# Designing a nanobody against a Streptomyces DHHA1 domain-containing protein

Target sequence: LQAAAGLAESAKDIKGVADVTGQVPDGTTADDQRKLVLDVRGRNQGGRAAVVALFSGVNGKPLTVIATNEAARERGLMAGELVRTAAKSLGGGGGGKPDVAQGGGQNPAAVGEAVVAVERLVADTAK

Starting nanobody, numbered sequentially along its chain: QVQLVESGGGSVQAGGSLRLSCAASGVTDDIYAMGWFRQAPGKQREFVAAIDTYDGYPYYADSVKGRFTITRDNAKNTMYLQMDSLKPEDTAVYYCNAGEWFTMEPTDGYWGQGTQVTVSS

All structures here are computed models of the complex, and all binding outcomes are predictions drawn from them, not measurements.

## The CDRs along the target's glycine-rich strand

In the starting nanobody, Tyr32 rests on target Gly96 and Lys97, Asp55 forms a salt bridge with target Arg84, and Tyr59 lies against target Gly93 and Gly94, hydrogen-bonding to the latter's backbone. What does Tyr32Arg+Asp55Glu+Tyr59Arg do to the modelled strength of the complex?

It is predicted to weaken it greatly, and no reliable pose emerges. Arginines near target Lys97 and Arg84 may be repelled, though no mutation can be singled out. The start remains the template, the best design so far on which each variant is built.

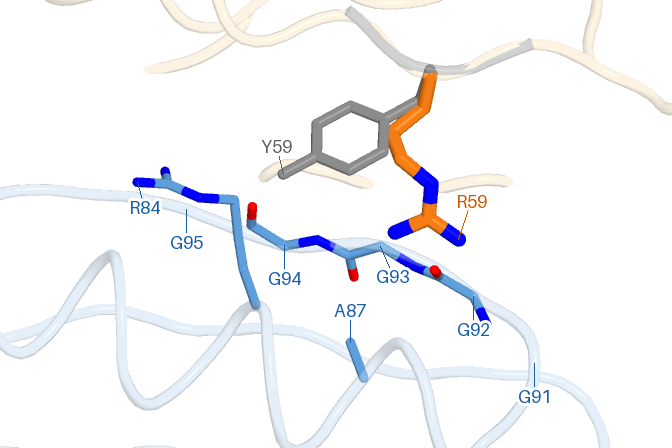
Tyr59Arg is overlaid on the template's pose near target Arg84 and Gly91 to Gly95, with the old side chain gray, the new orange and target residues blue. Only one of the repeated predictions is pictured each time, with dashes for its possible hydrogen bonds; some don't hold up in repeat predictions, and the text doesn't count them.

Binder Tyr57 leans on target Arg84, while Trp101 in CDR3 covers target Arg34, Val100, Ala101 and Gln102. Is predicted binding gained or reduced with Tyr32Thr+Tyr57Leu+Trp101Phe?

Gained, in the model, and this variant becomes the template. The smaller side chains keep their partners except target Ala101, and binder Asp30 gains a salt bridge to target Lys97. Less bulk may let the loops settle better, but the credit belongs to the set.

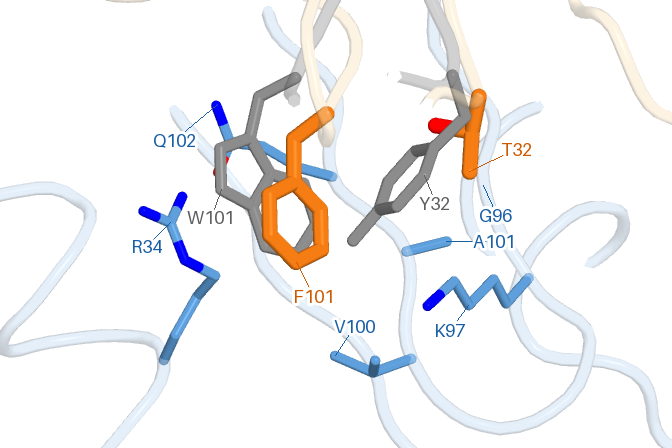
Trp101Phe and Tyr32Thr are shown with target Arg34, Gly96, Lys97, Val100 and Gln102.

Binder Thr32 touches target Gly96 and Lys97. Binder Phe102 covers target Gly93 and Gly94 and makes a backbone hydrogen bond to target Gln102, while binder Met104 only grazes the surface around target Gly92 and Gln106. Is Thr32Asp+Phe102Gln+Met104Ser predicted to bind more weakly than the template, or more strongly?

More weakly, by prediction. Asp32 pairs with target Lys97, but the new glutamine finds no lasting partner and Ser104 makes only glancing contact. The pose shifts: binder Phe101 leaves target Arg34 and Val100 for the vacated glycines, binder Glu100 pairs with that arginine, and binder Asp30 loses its bridge. The move suggests that the glycines favor an aromatic cover.

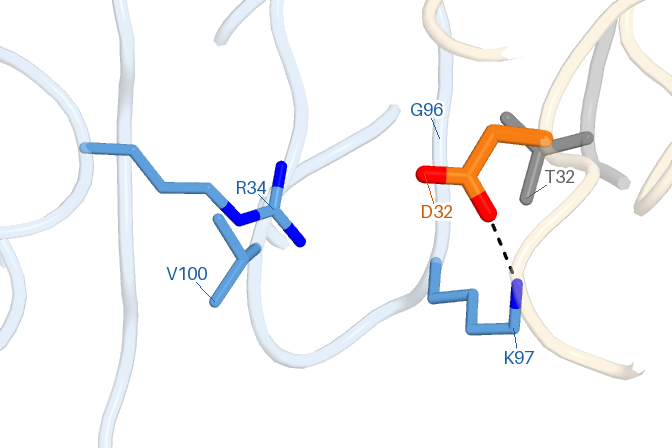
Thr32Asp is shown with target Gly96 and Lys97.

In the template, Tyr59 touches target Gly93, Phe101 meets target Arg34, Val100 and Gln102, and Thr32 still sits on target Gly96 and Lys97. What does Thr32Ile+Tyr59Phe+Phe101Glu do to the complex?

It weakens it severely in the model, leaving no dependable pose. Replacing the packed ring at 101 with a charge is a plausible cause, but the two lost hydroxyls could also matter.

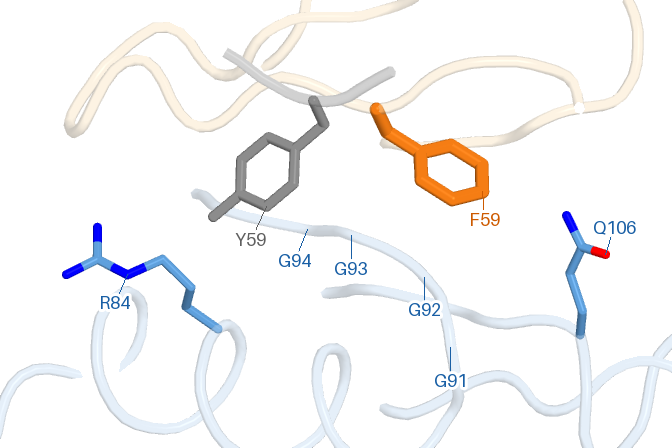
Tyr59Phe is shown with target Arg84 and Gly91 to Gly94.

## The CDR3 phenylalanines and the CDR2 contacts

Binder Phe101 lies between Arg34 on a target helix and Val100 and Gln102 on a target strand. Is computed binding gained or reduced with Phe101Lys alone?

Predicted binding is sharply reduced, and the nanobody cannot be placed with confidence. Lysine lacks the flat packing face and brings positive charge toward target Arg34; both probably count against it.

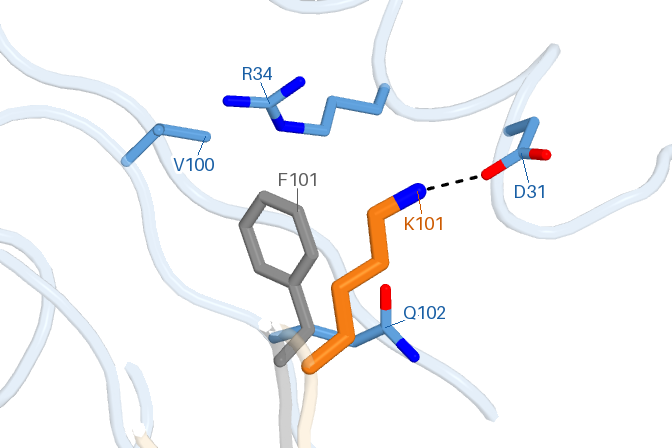
Phe101Lys is shown with target Asp31, Arg34, Val100 and Gln102.

Next along the binder, Phe102 lies over target Gly93 and Gly94. Is the Phe102Asn variant expected to be a weaker binder than the template, or a stronger one?

Much weaker, as modelled, with no convincing pose. Glycines leave the backbone exposed for a ring to lie against, and a small polar amide is presumably a poor substitute.

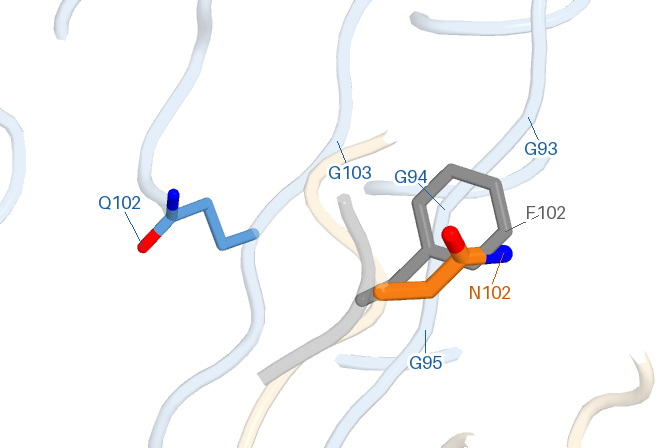
Phe102Asn is shown with target Gly93 to Gly95 and Gln102.

Binder Asp30 and Asp55 form salt bridges with target Lys97 and Arg84, respectively, and binder Tyr59 touches target Gly93. How does Asp30Asn+Asp55Leu+Tyr59Trp affect the computed strength of the complex?

It is expected to weaken it greatly, and the pose is uncertain. Neutral side chains cannot make either bridge, and tryptophan may crowd the strand, but these effects cannot be separated.

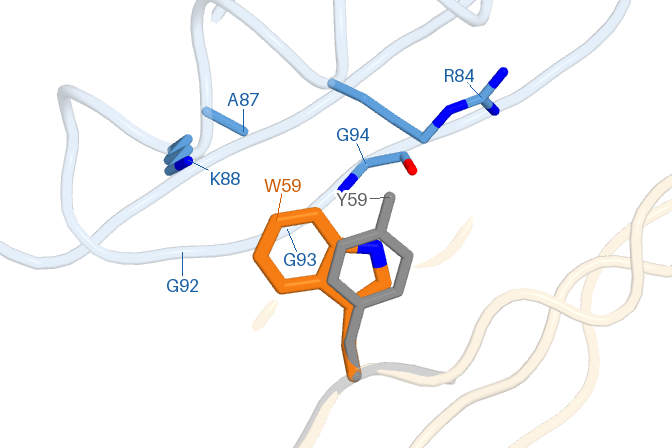
Tyr59Trp is overlaid on the template's pose near target Arg84, Lys88 and Gly92 to Gly94.

Phe102Ile exchanges the binder's ring over target Gly93 and Gly94 for an aliphatic side chain. Is modelled binding gained or reduced?

Greatly reduced, the prediction says, and no trustworthy pose is found. Hydrophobicity alone seems insufficient: branched isoleucine probably cannot lie along the backbone as a ring does.

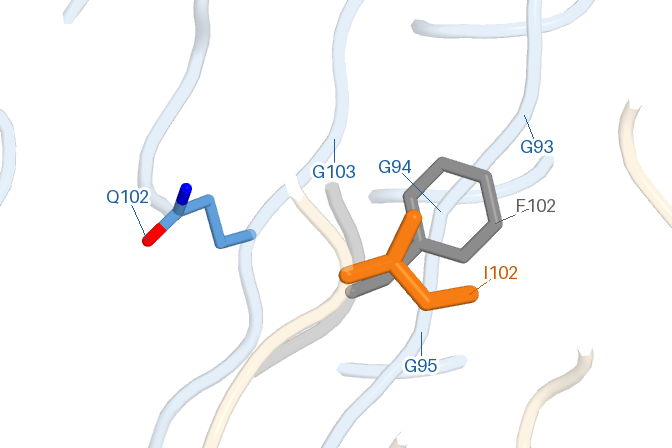
Phe102Ile is shown with target Gly93 to Gly95 and Gln102.

Leu57 in CDR2 rests against Arg84 on a target helix. Is Leu57Met expected to bind more weakly than the template, or more strongly?

Probably neither; the two are predicted to be roughly equal, so leucine stays. Methionine meets the same arginine, suggesting that this contact tolerates different nonpolar shapes.

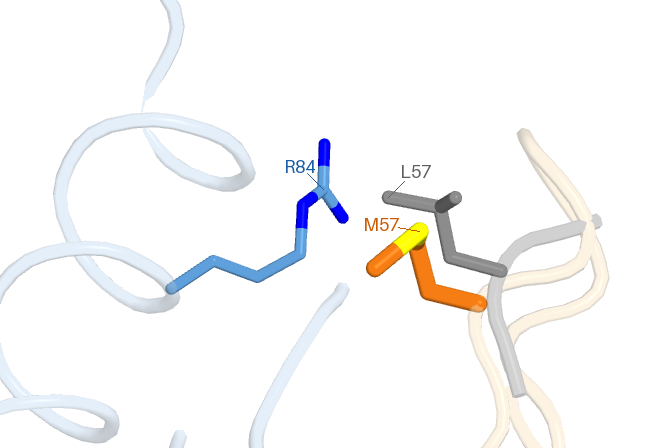
Leu57Met is shown beside target Arg84.

## Around the target's lysines and arginines

Binder Tyr54 lies against target Lys97 and Pro98, where the strand turns into a loop. What does Tyr54Asp do to the predicted strength of the complex?

It weakens it in the model. Despite the nearby lysine, Asp54 holds no lasting contact. It is probably too short to replace the ring's packing.

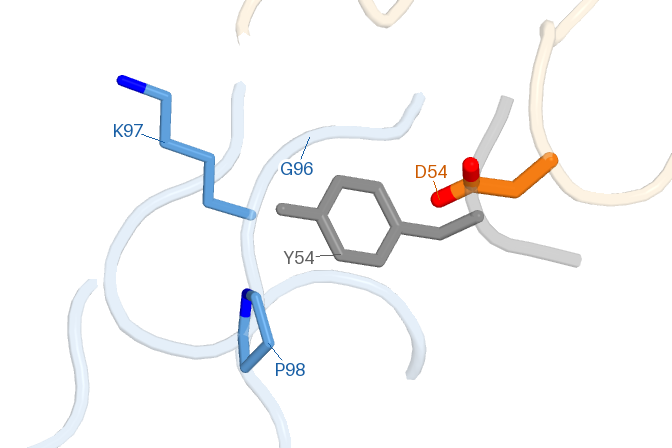
Tyr54Asp is shown with target Gly96, Lys97 and Pro98.

Binder Glu105 just brushes Lys61 in a target loop, while binder Tyr54 and Phe102 cover the target's Lys97–Pro98 and Gly93–Gly94 patches. Is predicted binding gained or reduced with Tyr54Arg+Phe102Ile+Glu105Trp?

Computed binding falls steeply, with no well-defined pose. Phe102Ile caused a large loss alone and could explain this one, so little can be learned about its companions.

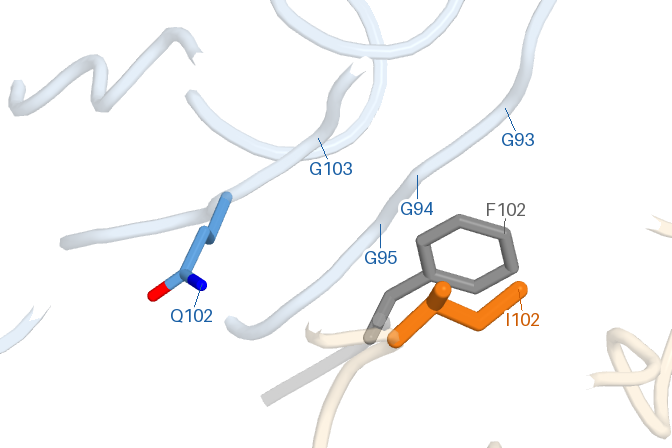
Phe102Ile is shown with target Gly93 to Gly95, Gln102 and Gly103.

Asp108 in CDR3 has no regular partner on the target. Is Asp108Glu expected to bind more weakly than the template, or more strongly?

More strongly, according to the prediction, and it becomes the template. Glu108 forms a salt bridge with target Arg34. The charge is unchanged, so the extra methylene probably supplies the reach.

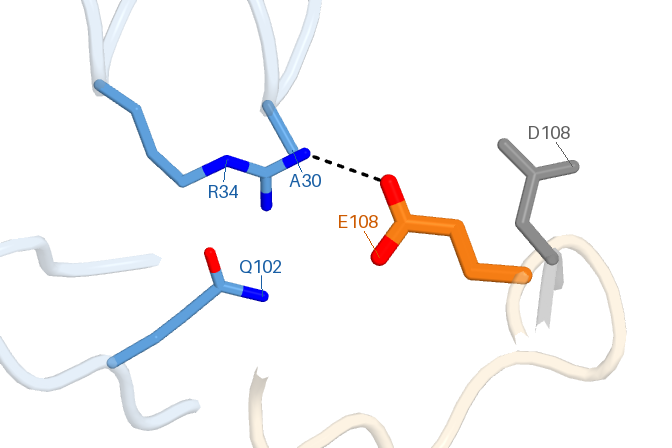
Asp108Glu is shown with target Ala30, Arg34 and Gln102.

In this template, Glu105 forms a salt bridge with target Lys61, Tyr54 covers target Lys97 and Pro98, and Leu57 meets target Arg84. What does Tyr54Met+Leu57Phe+Glu105Val do to the complex?

It is predicted to weaken it. Met54 only skims target Gly96, and neither Phe57 nor Val105 stays in contact. Lost packing and the lost charge pair may both contribute.

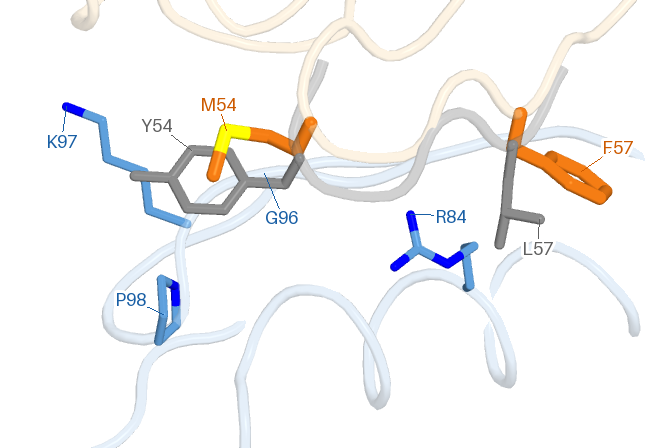
Tyr54Met and Leu57Phe are shown with target Arg84, Gly96, Lys97 and Pro98.

Binder Thr32 and Tyr54 share target Lys97, also touching target Gly96 and Pro98, respectively, and binder Phe102 covers target Gly93 and Gly94. Is predicted binding gained or reduced with Thr32Pro+Tyr54His+Phe102Arg?

Heavily reduced in the model, which gives no reliable pose. Losing the ring at 102 fits the earlier losses there, though proline might also distort CDR1 and histidine might pack less well.

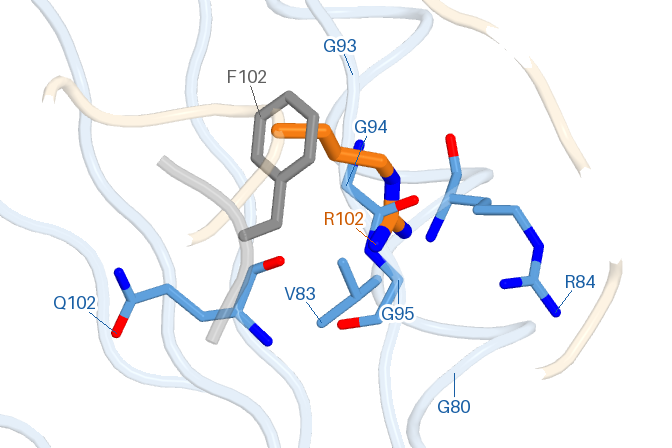
Phe102Arg is overlaid on the template's pose near target Arg84, Gly93 to Gly95 and Gln102.

Binder Asp30 and Asp55 pair with target Lys97 and Arg84, and binder Phe101 sits against target Arg34, Val100 and Gln102. Is Asp30Glu+Asp55Ala+Phe101Ser expected to be a weaker binder than the template, or a stronger one?

Far weaker is the prediction, with the pose unresolved. Glu30 keeps its charge, so the missing carboxylate at 55 and ring at 101 are the likelier causes.

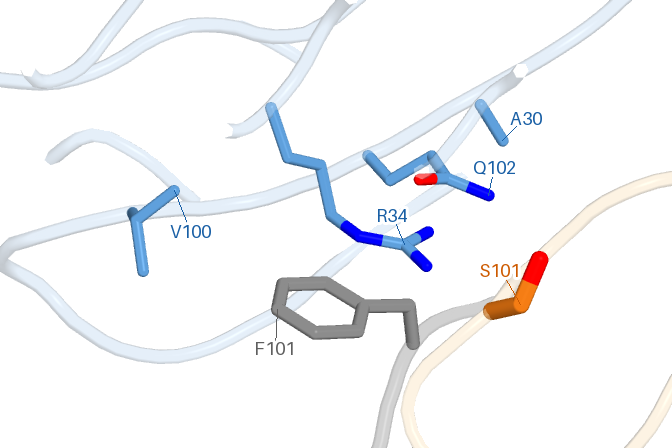
Phe101Ser is overlaid on the template's pose near target Arg34, Val100 and Gln102.

Binder Ala33 in CDR1 and Thr103 in CDR3 make no sustained contact, while binder Leu57 rests on target Arg84. What does Ala33Gly+Leu57Tyr+Thr103Ser do to the modelled strength of the complex?

It is predicted to strengthen it, and the mutations are kept. The restored Tyr57 lies against target Arg84, Ser103 grazes target Gln102, and Gly33 still has no partner. Binder Asp52 gains contact with target Gly95 and a hydrogen bond to the target's Gly96 backbone. Binder Tyr59 trades target Gly91 and Gly92 for a hydrogen bond to target Arg84, and binder Phe101 releases target Val100. The loops may have resettled, but the contacts do not reveal which mutation is responsible.

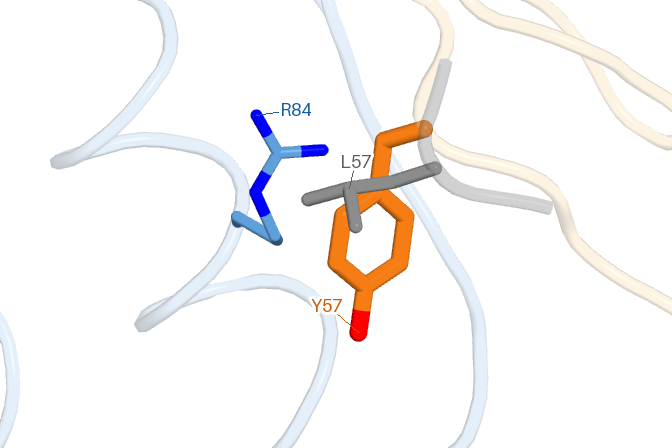
Leu57Tyr is shown beside target Arg84.

## The whole interface

The best design carries Tyr32Thr+Ala33Gly+Trp101Phe+Thr103Ser+Asp108Glu. Its interface is modelled with confidence, and it is predicted to bind far better than the start.

Its sequence: QVQLVESGGGSVQAGGSLRLSCAASGVTDDITGMGWFRQAPGKQREFVAAIDTYDGYPYYADSVKGRFTITRDNAKNTMYLQMDSLKPEDTAVYYCNAGEFFSMEPTEGYWGQGTQVTVSS

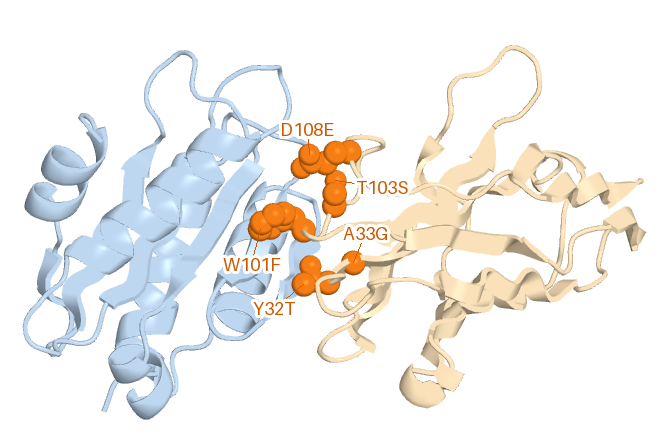
The whole complex shows the target in pale blue and the binder in pale orange, with side chains that differ from the start as orange spheres.

The predictions favor aromatic rings over the target's glycine-rich strand, supplied by binder Phe102 and Tyr59, with binder Asp52 hydrogen-bonding to its backbone. They also favor rings at binder 101, against target Arg34 and Gln102, and at binder 54, against target Lys97 and Pro98. Single mutations support positions 101 and 102 most strongly, followed by 54. Binder Thr32 suffices beside target Lys97, and tyrosine, leucine or methionine at binder 57 can each contact target Arg84.

Around these rings, the predictions favor acidic binder residues facing basic ones: Asp55 with target Arg84 and Glu105 with target Lys61, although neither was mutated alone. Glutamate is preferred to aspartate at binder 108, with a caveat: in the best design's model it no longer bridges to target Arg34 and lies near the like-charged target Asp31.

The changes to avoid, on these predictions, are non-aromatic replacements at binder 54, 101 or 102 and, less certainly, removing those acids or adding positive charge beside the target's arginines and lysines.